Nanobody design against an HTH hxlR-type domain-containing protein

Target, an HTH hxlR-type domain-containing protein: MDDATGDGEHGACDAAVTLAFSVLGKRWNGMILSSLGAGVTTFVGLRRAVSGISDAVLSDRLTELAGAGLAVRTVDPGPPISVSYELTDAGRRLLPVLDDLGAWARDSLTPAGASDDR

Starting nanobody: QVQLVETGGGLVQPGGSLKLSCAASGSIASLDIVGWYRQAPGKQRELVATMEGPGHTYSEDSVKGRFTISRDNAKNTVYLQMNSLKPEDTAVYYCNALDEFGNDESYWGQGTQVTVSS

Predicted complex (target, then binder):
Amino acid sequence: MDDATGDGEHGACDAAVTLAFSVLGKRWNGMILSSLGAGVTTFVGLRRAVSGISDAVLSDRLTELAGAGLAVRTVDPGPPISVSYELTDAGRRLLPVLDDLGAWARDSLTPAGASDDR
Amino acid sequence: QVQLVETGGGLVQPGGSLKLSCAASGSIASLDIVGWYRQAPGKQRELVATMEGPGHTYSEDSVKGRFTISRDNAKNTVYLQMNSLKPEDTAVYYCNALDEFGNDESYWGQGTQVTVSS
């Protein structure tokens, strides 16, 4: 039977996990979401919080997160014009999931490339 | 270095028209969010109209129906068409813009004087 027809809870679970990792599997997205959750609202603030990200990549990621319904971009006409970013309710609900994932990894995984044990 | 240059101001009689231009030069890729502002002597700079993206425009109630914001993407220029001008429209008009990469700091032009007087 074709997997496209969705043949039960297992098929739906696979699709949901795939969807979650379309967001979480991209470099820096977890850090961007965490930073927004910590109250960082500005592009420069996010660039500083997410070490190594370029302006072009950060801009693309914020556009993608907004399109996924996890963040919102708000324009304040001022003067001067400014832009701020915030998590949506859906984005905010992801934060405890990220926290739990981090706790699991800390408890269950050995950091790759870490020092050798004897 | 990015510069915004306003042009098109001048002296006009009540009921007249002017078209202001705000042109970007330097390294800016495109104007994404642009606002026109004005400052009369002794007053604070106030919003006149904004344009966000390809078609989202806003005008203050005091100028709605008389002023129209538009853009020419090929020239990286935004316009303010001002019709039915009144003495209370007398001010220095400034454009303020953010580029597509979303820096926290917007750019201001030097301003252009509009004087409506008989």

All structures and effects on binding described here were computed, not measured.

1. L98F+S106G changed two CDR3 residues: Leu98 lay against the target's Ile81 and Val83, and Ser106 grazed its Pro80 and Ile81. The variant ranked far worse than the starting design. No reliable binding arrangement emerged. The rigid ring may not have fitted, or glycine may have loosened the loop.

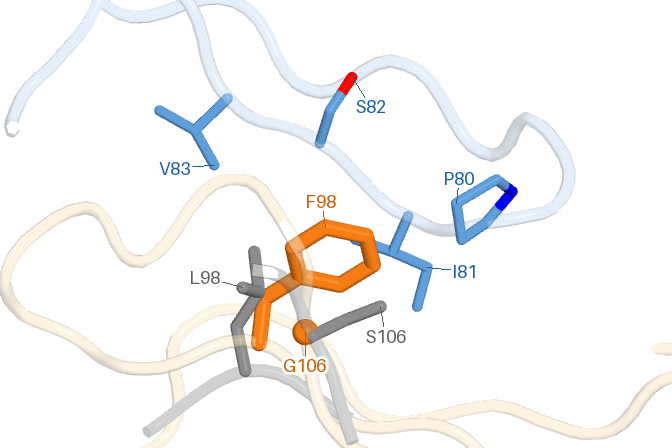
L98F+S106G near target residues Pro80 to Val83, with old side chains in gray, new ones in orange and the target in blue. Here and below, any dashes link polar atoms that lie close in one sampled model; the text counts only contacts that most of the models share.

2. I33L+L98V shortened Leu98 and reshaped CDR1's Ile33, which rested on the target's Val75 and Ile81. Predicted affinity decreased, so the starting sequence remained the working design. The binder shifted, with Leu33 meeting target Ile81 and Val83, Val98 hardly reaching Ile81, and binder Asp32 losing its salt bridge to target Arg73. Valine may have been too short, though either replacement could have been responsible.

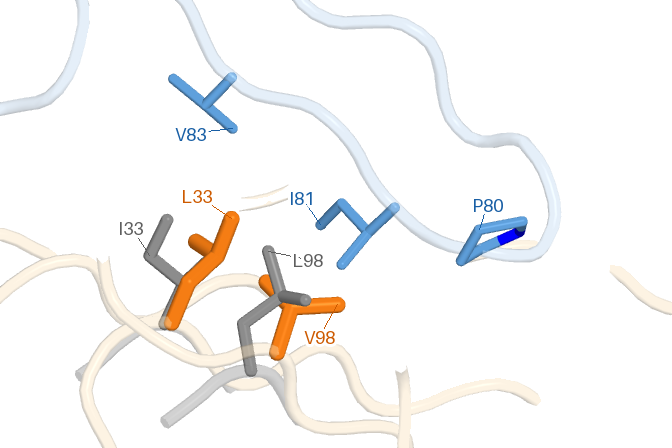
I33L+L98V beside the target's Pro80, Ile81 and Val83.

3. G102E added an acidic side chain in CDR3, where Gly102 had only brushed the target's Phe43. The variant was predicted to bind more tightly and became the working design. Glu102 itself sat near target Asp55, a like charge that cannot readily explain the gain. The benefit probably came from a rearranged loop: binder Glu100 gained a salt bridge to target Arg73 and contact with Val83, and binder Asn96 settled against target Ile81. The binder's Asp32 and Phe101 let go of target Arg73 and Ala56, respectively.

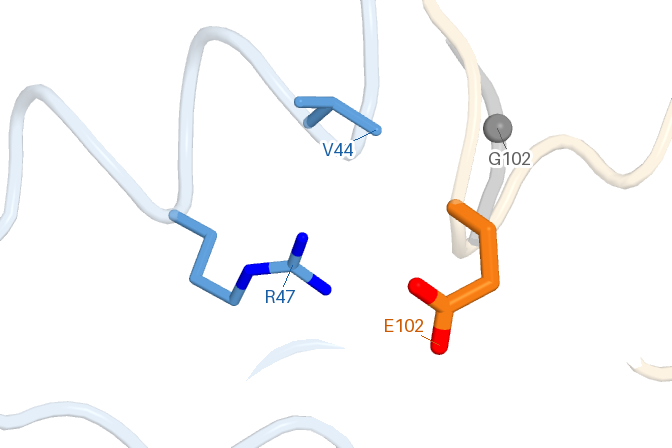
G102E with the target's Val44 and Arg47.

4. F101Y added a hydroxyl to CDR3's Phe101, which leaned on target Phe43 and made a backbone hydrogen bond to target Arg47. Predicted affinity was essentially unchanged, and phenylalanine stayed. Tyr101 kept both interactions and added a hydrogen bond to target Ser59, which perhaps only repaid the cost of taking the hydroxyl out of water.

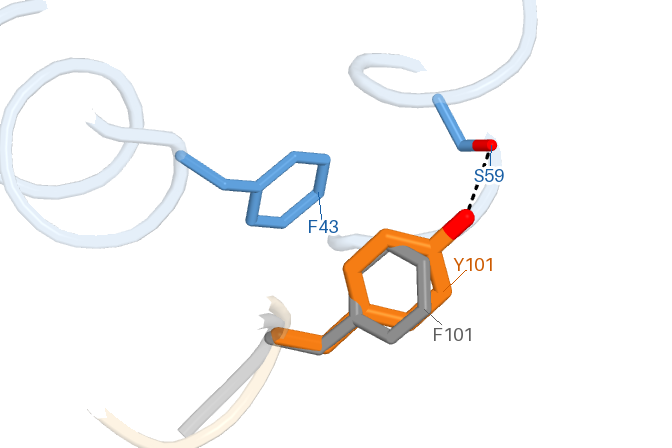
F101Y with the target's Phe43 and Ser59.

5. E100A+F101L removed that ring from beside target Phe43 and trimmed CDR3's Glu100, which had a salt bridge to the target's Arg73, a hydrogen bond to its Tyr85 and contact with its Val83. The pair ranked far worse than the working design. The complex could not be modelled with confidence. Losing the carboxylate is a likely cause, although this round did not isolate it.

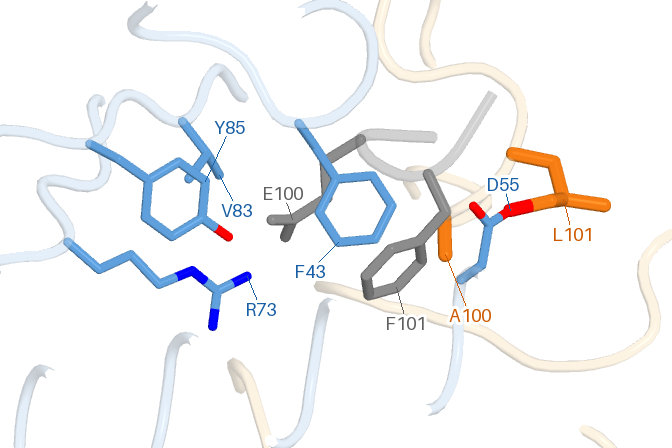
E100A+F101L among the target's Phe43, Asp55, Arg73, Val83 and Tyr85.

6. F101W+D104S enlarged the ring facing target Phe43 and shortened CDR3's Asp104, which hydrogen-bonded to the target's Thr42 and lay against its Val44. The variant ranked about level and was not kept. Trp101 retained the old contacts and reached target Asp55 and Ser59, while Ser104 nearly lost touch with its partners. A gain may have offset a loss, or neither mattered much.

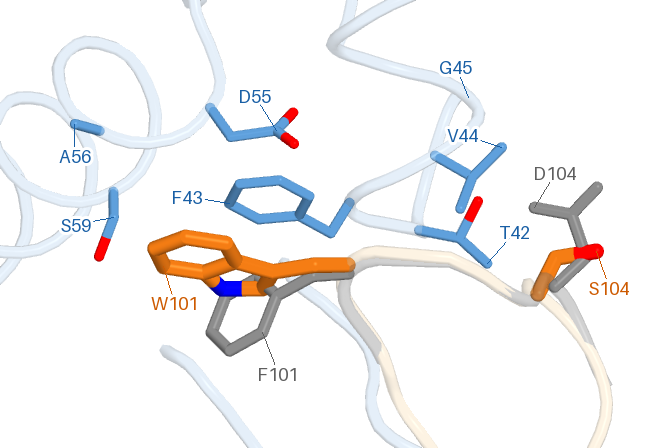
F101W+D104S with target residues including Thr42, Phe43, Val44, Asp55 and Ser59.

7. N103Q lengthened CDR3's Asn103, which skimmed the target's Val44. Predicted binding hardly moved, and the working design stood. Gln103 made the same marginal contact, while binder Ile33 came away from target Val75. The amide probably lay too far toward the edge for extra length to help.

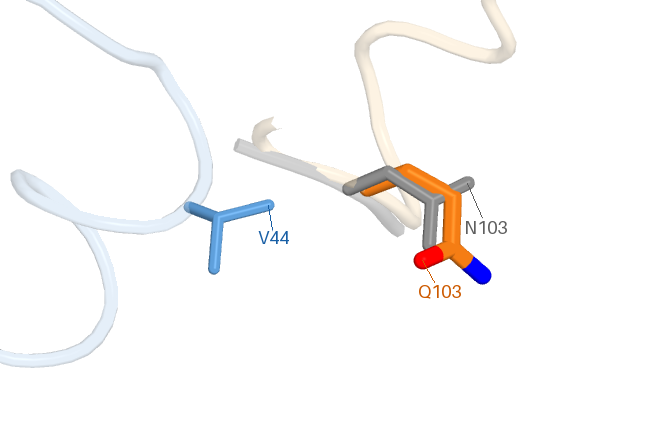
N103Q next to the target's Val44.

8. G35F placed a large ring in CDR1, where Gly35 had made faint contact with target Ile81. This was expected to be a much weaker binder. No dependable pose was found, suggesting that the absence of a side chain had left room for the target loop carrying Ile81.

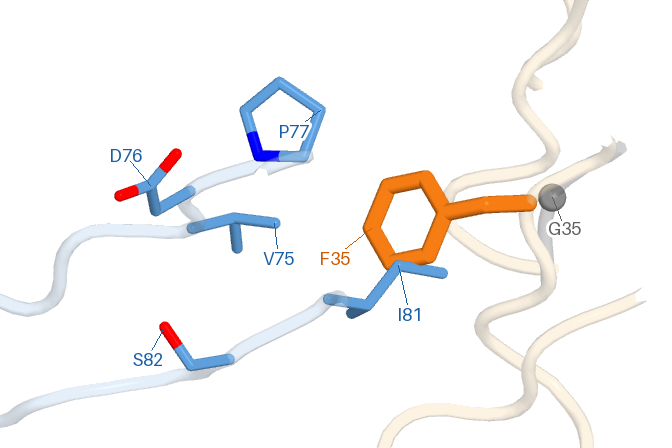
G35F with the target's Val75, Asp76, Pro77, Ile81 and Ser82.

9. S106M put a long hydrophobic side chain in place of CDR3's Ser106, at the fringe of target Pro80 and Ile81. Predicted affinity decreased sharply. The binder could not be placed reliably, perhaps because methionine crowded a loop that the small, polar serine accommodated.

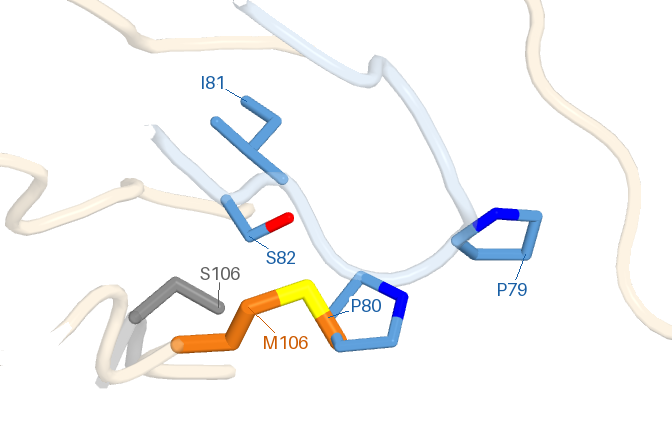
S106M alongside target residues Pro79 to Ser82.

10. F101T+D104G reduced two CDR3 side chains, Phe101 against target Phe43 and Asp104 against target Thr42 and Val44. Together they were predicted to weaken binding. Thr101 still engaged target Phe43 and Arg47 and also met Asp55, but Gly104 lost the hydrogen bond to Thr42 and scarcely reached Val44. Smaller surfaces or a more flexible loop may have outweighed the separation of binder Glu102 from target Asp55.

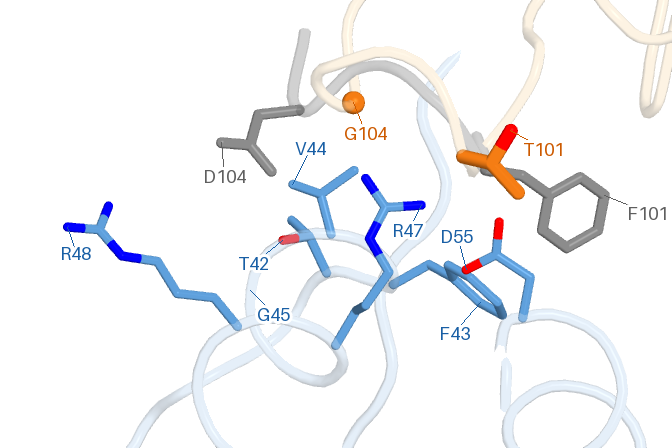
F101T+D104G with target residues including Thr42, Phe43, Val44, Arg47 and Asp55.

11. N96S+L98Q altered CDR3's Asn96, which touched target Pro80 and Ile81 and hydrogen-bonded to the latter's backbone, and Leu98, which covered target Ile81 to Val83. The result ranked far worse. It yielded no trustworthy complex. Serine was possibly too short for the hydrogen bond, and glutamine too polar for this largely hydrophobic patch.

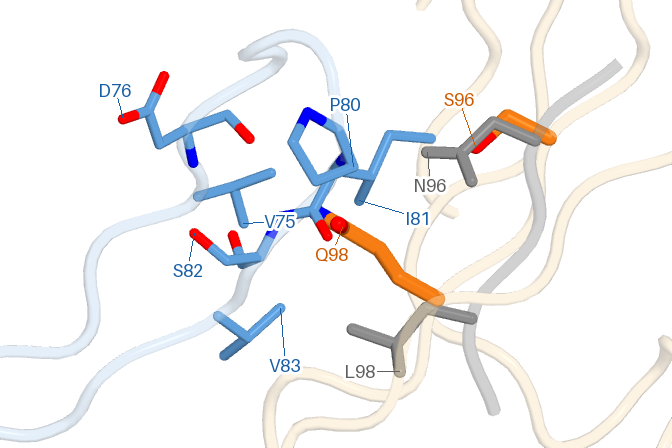
N96S+L98Q with the target's Val75, Asp76 and Pro80 to Val83.

12. I33V+D104N trimmed CDR1's Ile33, on target Val75 and Ile81, and neutralized CDR3's Asp104, on target Thr42 and Val44. Predicted affinity increased, and both replacements joined G102E in the working design. Val33 rested on target Ile81 and Val83, and Asn104 touched Thr42 without the hydrogen bond. Binder Glu52 traded its salt bridge with target Arg73 for a backbone hydrogen bond and met Val75, while binder Glu100 reached target Phe43. The binder's Tyr37 and Asn96 no longer packed against Ile81. A better overall fit seems plausible, but neither replacement can be credited alone.

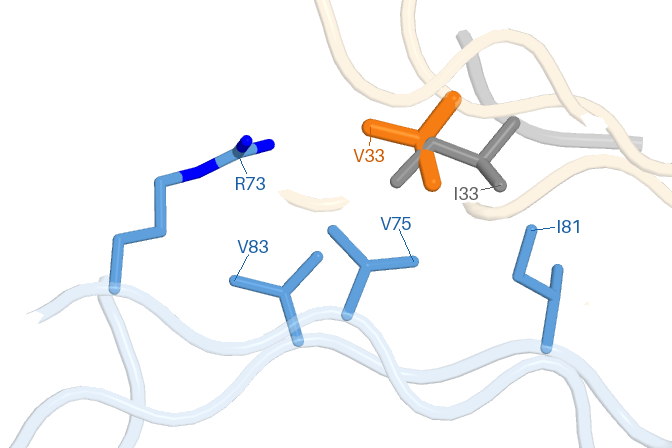
I33V among the target's Arg73, Val75, Ile81 and Val83.

13. N103Q+S106W enlarged two lightly engaged CDR3 residues, Asn103 near target Val44 and Ser106 near target Pro80 and Ile81. The variant was predicted to bind far more weakly than the new working design. Its position on the target was uncertain. Since N103Q had been neutral earlier and S106M harmful, bulk at position 106 was the likelier cause.

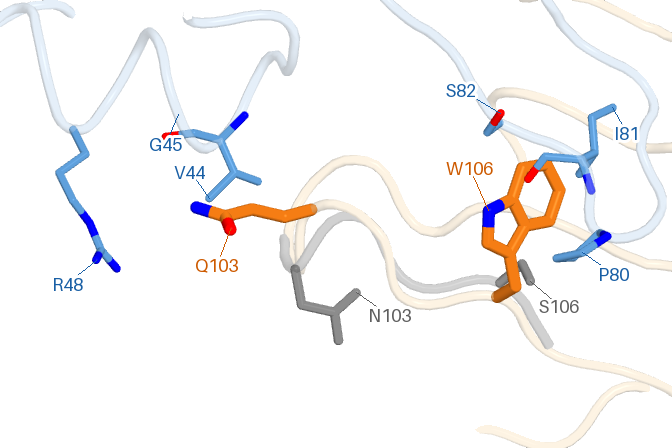
N103Q+S106W with target residues including Val44, Pro80 and Ile81.

14. L98G removed the CDR3 side chain that now lay across target Ser82 and Val83. It ranked far worse. Gly98 only grazed target Pro80 and Ile81, and the binder moved: its Glu52 left target Arg73 and Val75 for Phe43, its Thr50 bonded to Arg73, and its Tyr37 lost target Pro79. Leucine's hydrophobic bulk appeared to help hold the interface in register.

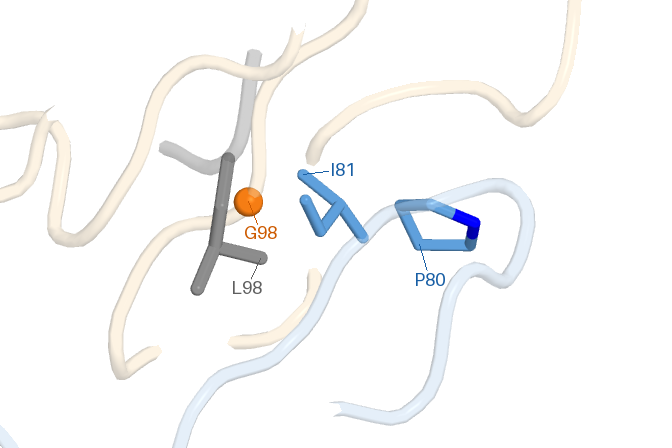
L98G beside the target's Pro80 and Ile81.

15. F101Y was applied to the updated working design, where Phe101 still engaged target Phe43 and Arg47. Predicted affinity stayed about the same, and the replacement was not carried forward. Tyr101 reproduced those contacts without the earlier bond to target Ser59, so the hydroxyl seemed to offer little.

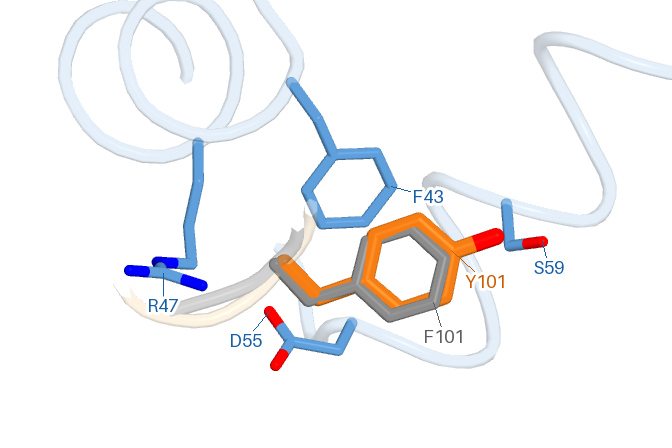
F101Y with the target's Phe43, Arg47, Asp55 and Ser59.

16. V34Y+N96R changed CDR1's Val34, in slight contact with target Ile81, and CDR3's Asn96, which sat on target Pro80 and bonded to the Ile81 backbone. The pair was predicted to weaken binding greatly. No convincing pose resulted. Arginine may have broken the hydrogen bond, or tyrosine may have disturbed the nanobody's own packing.

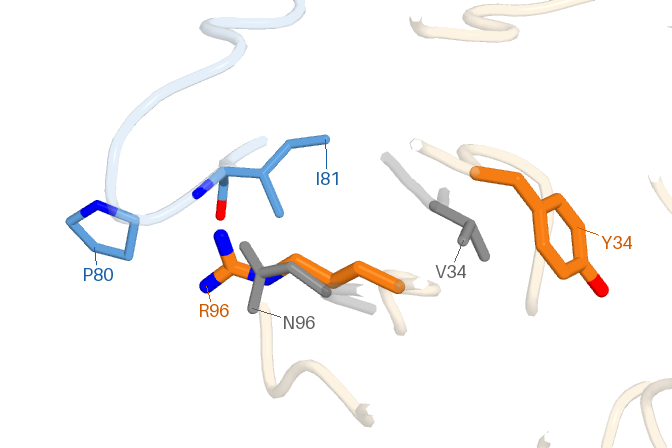
V34Y+N96R near the target's Pro80 and Ile81.

17. A97W+L98M replaced CDR3 neighbours: Ala97, just within reach of target Ile81, and Leu98, on target Ser82 and Val83. This was expected to be a weaker binder. Trp97 remained marginal, Met98 spanned target Ile81 to Val83, and the binder's Asn104 and Trp108 gained interactions with target Thr42 and Pro80, respectively. These contacts do not explain the decline.

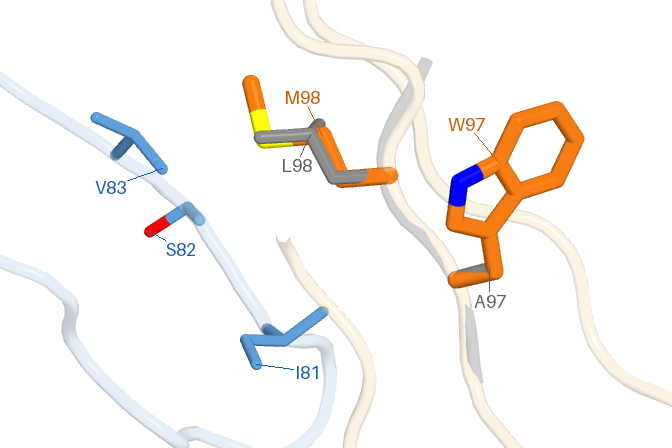
A97W+L98M against the target's Ile81, Ser82 and Val83.

18. A97V modestly enlarged the same alanine at the edge of target Ile81. The ranking showed no real change, and alanine was retained. Val97 had no consistent contact with the target, though binder Trp108 picked up target Pro80. The side chain at position 97 probably contributed little directly.

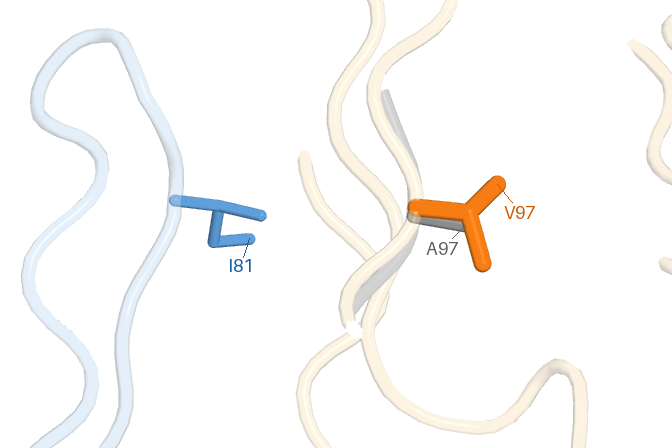
A97V near the target's Ile81.

19. V34I+G35L enlarged two CDR1 residues that each brushed target Ile81. Predicted affinity decreased steeply. Ile34 made no lasting contact, while Leu35 pressed on target Pro77 and Ile81. Although the binder's Leu98 and Ser106 also met Ile81, its Asn96 lost both target Pro80 and the backbone hydrogen bond, and its Tyr37 lost target Pro79. Taken with G35F, this suggests that bulk at position 35 displaced the target loop.

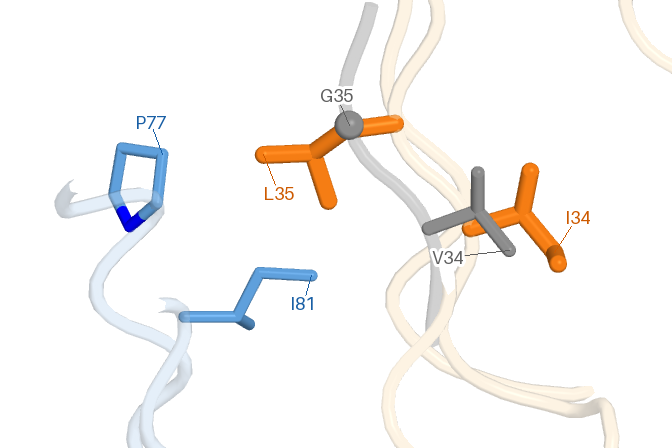
V34I+G35L with the target's Pro77 and Ile81.

The best design overall came from round 12. It carried I33V+G102E+D104N, ranked far better than the start and had a confidently predicted interface.

Final nanobody: QVQLVETGGGLVQPGGSLKLSCAASGSIASLDVVGWYRQAPGKQRELVATMEGPGHTYSEDSVKGRFTISRDNAKNTVYLQMNSLKPEDTAVYYCNALDEFENNESYWGQGTQVTVSS

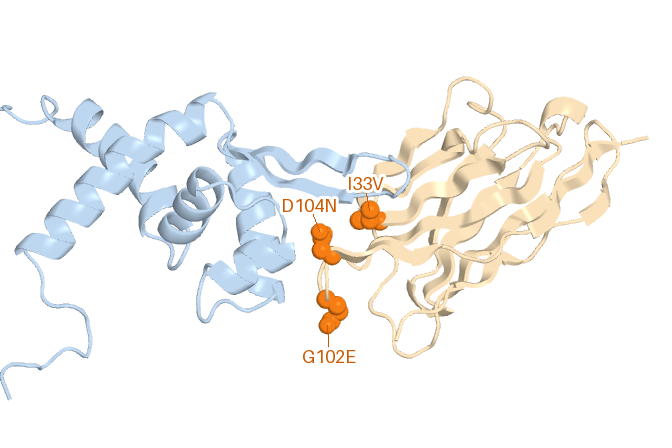
The final complex, with the target in pale blue, the binder in pale orange and the side chains of I33V+G102E+D104N as orange spheres.

The predictions favor a binder that cradles the target's Pro77 to Val83 stretch. With the nanobody numbered sequentially, framework Tyr37, Leu47 and Trp108 supply aromatic and aliphatic surfaces for the target's prolines, although these positions were never varied. Binder Asn96 offers a compact amide to the target's Ile81 backbone, while Val33 and Leu98 give moderately sized hydrophobic cover to target Ile81 through Val83. Every variant that replaced Asn96 or Leu98 ranked worse, though only L98G did so in isolation.

Nearby, the predictions favor an acid at binder position 100 for target Arg73 and Tyr85, with binder Glu52 also engaging Arg73. An aromatic residue at 101 suits target Phe43, with no clear gain beyond phenylalanine. Glutamate at 102 appears to help indirectly, and asparagine at 104, facing target Thr42, was favored together with Val33. The changes to avoid are bulk at binder positions 35 and 106, loss of Leu98 and, on the evidence of paired replacements, loss of the polar groups at 96 and 100. Light contact at a position did not mean there was room to fill, and extra contacts alone did not ensure tighter predicted binding.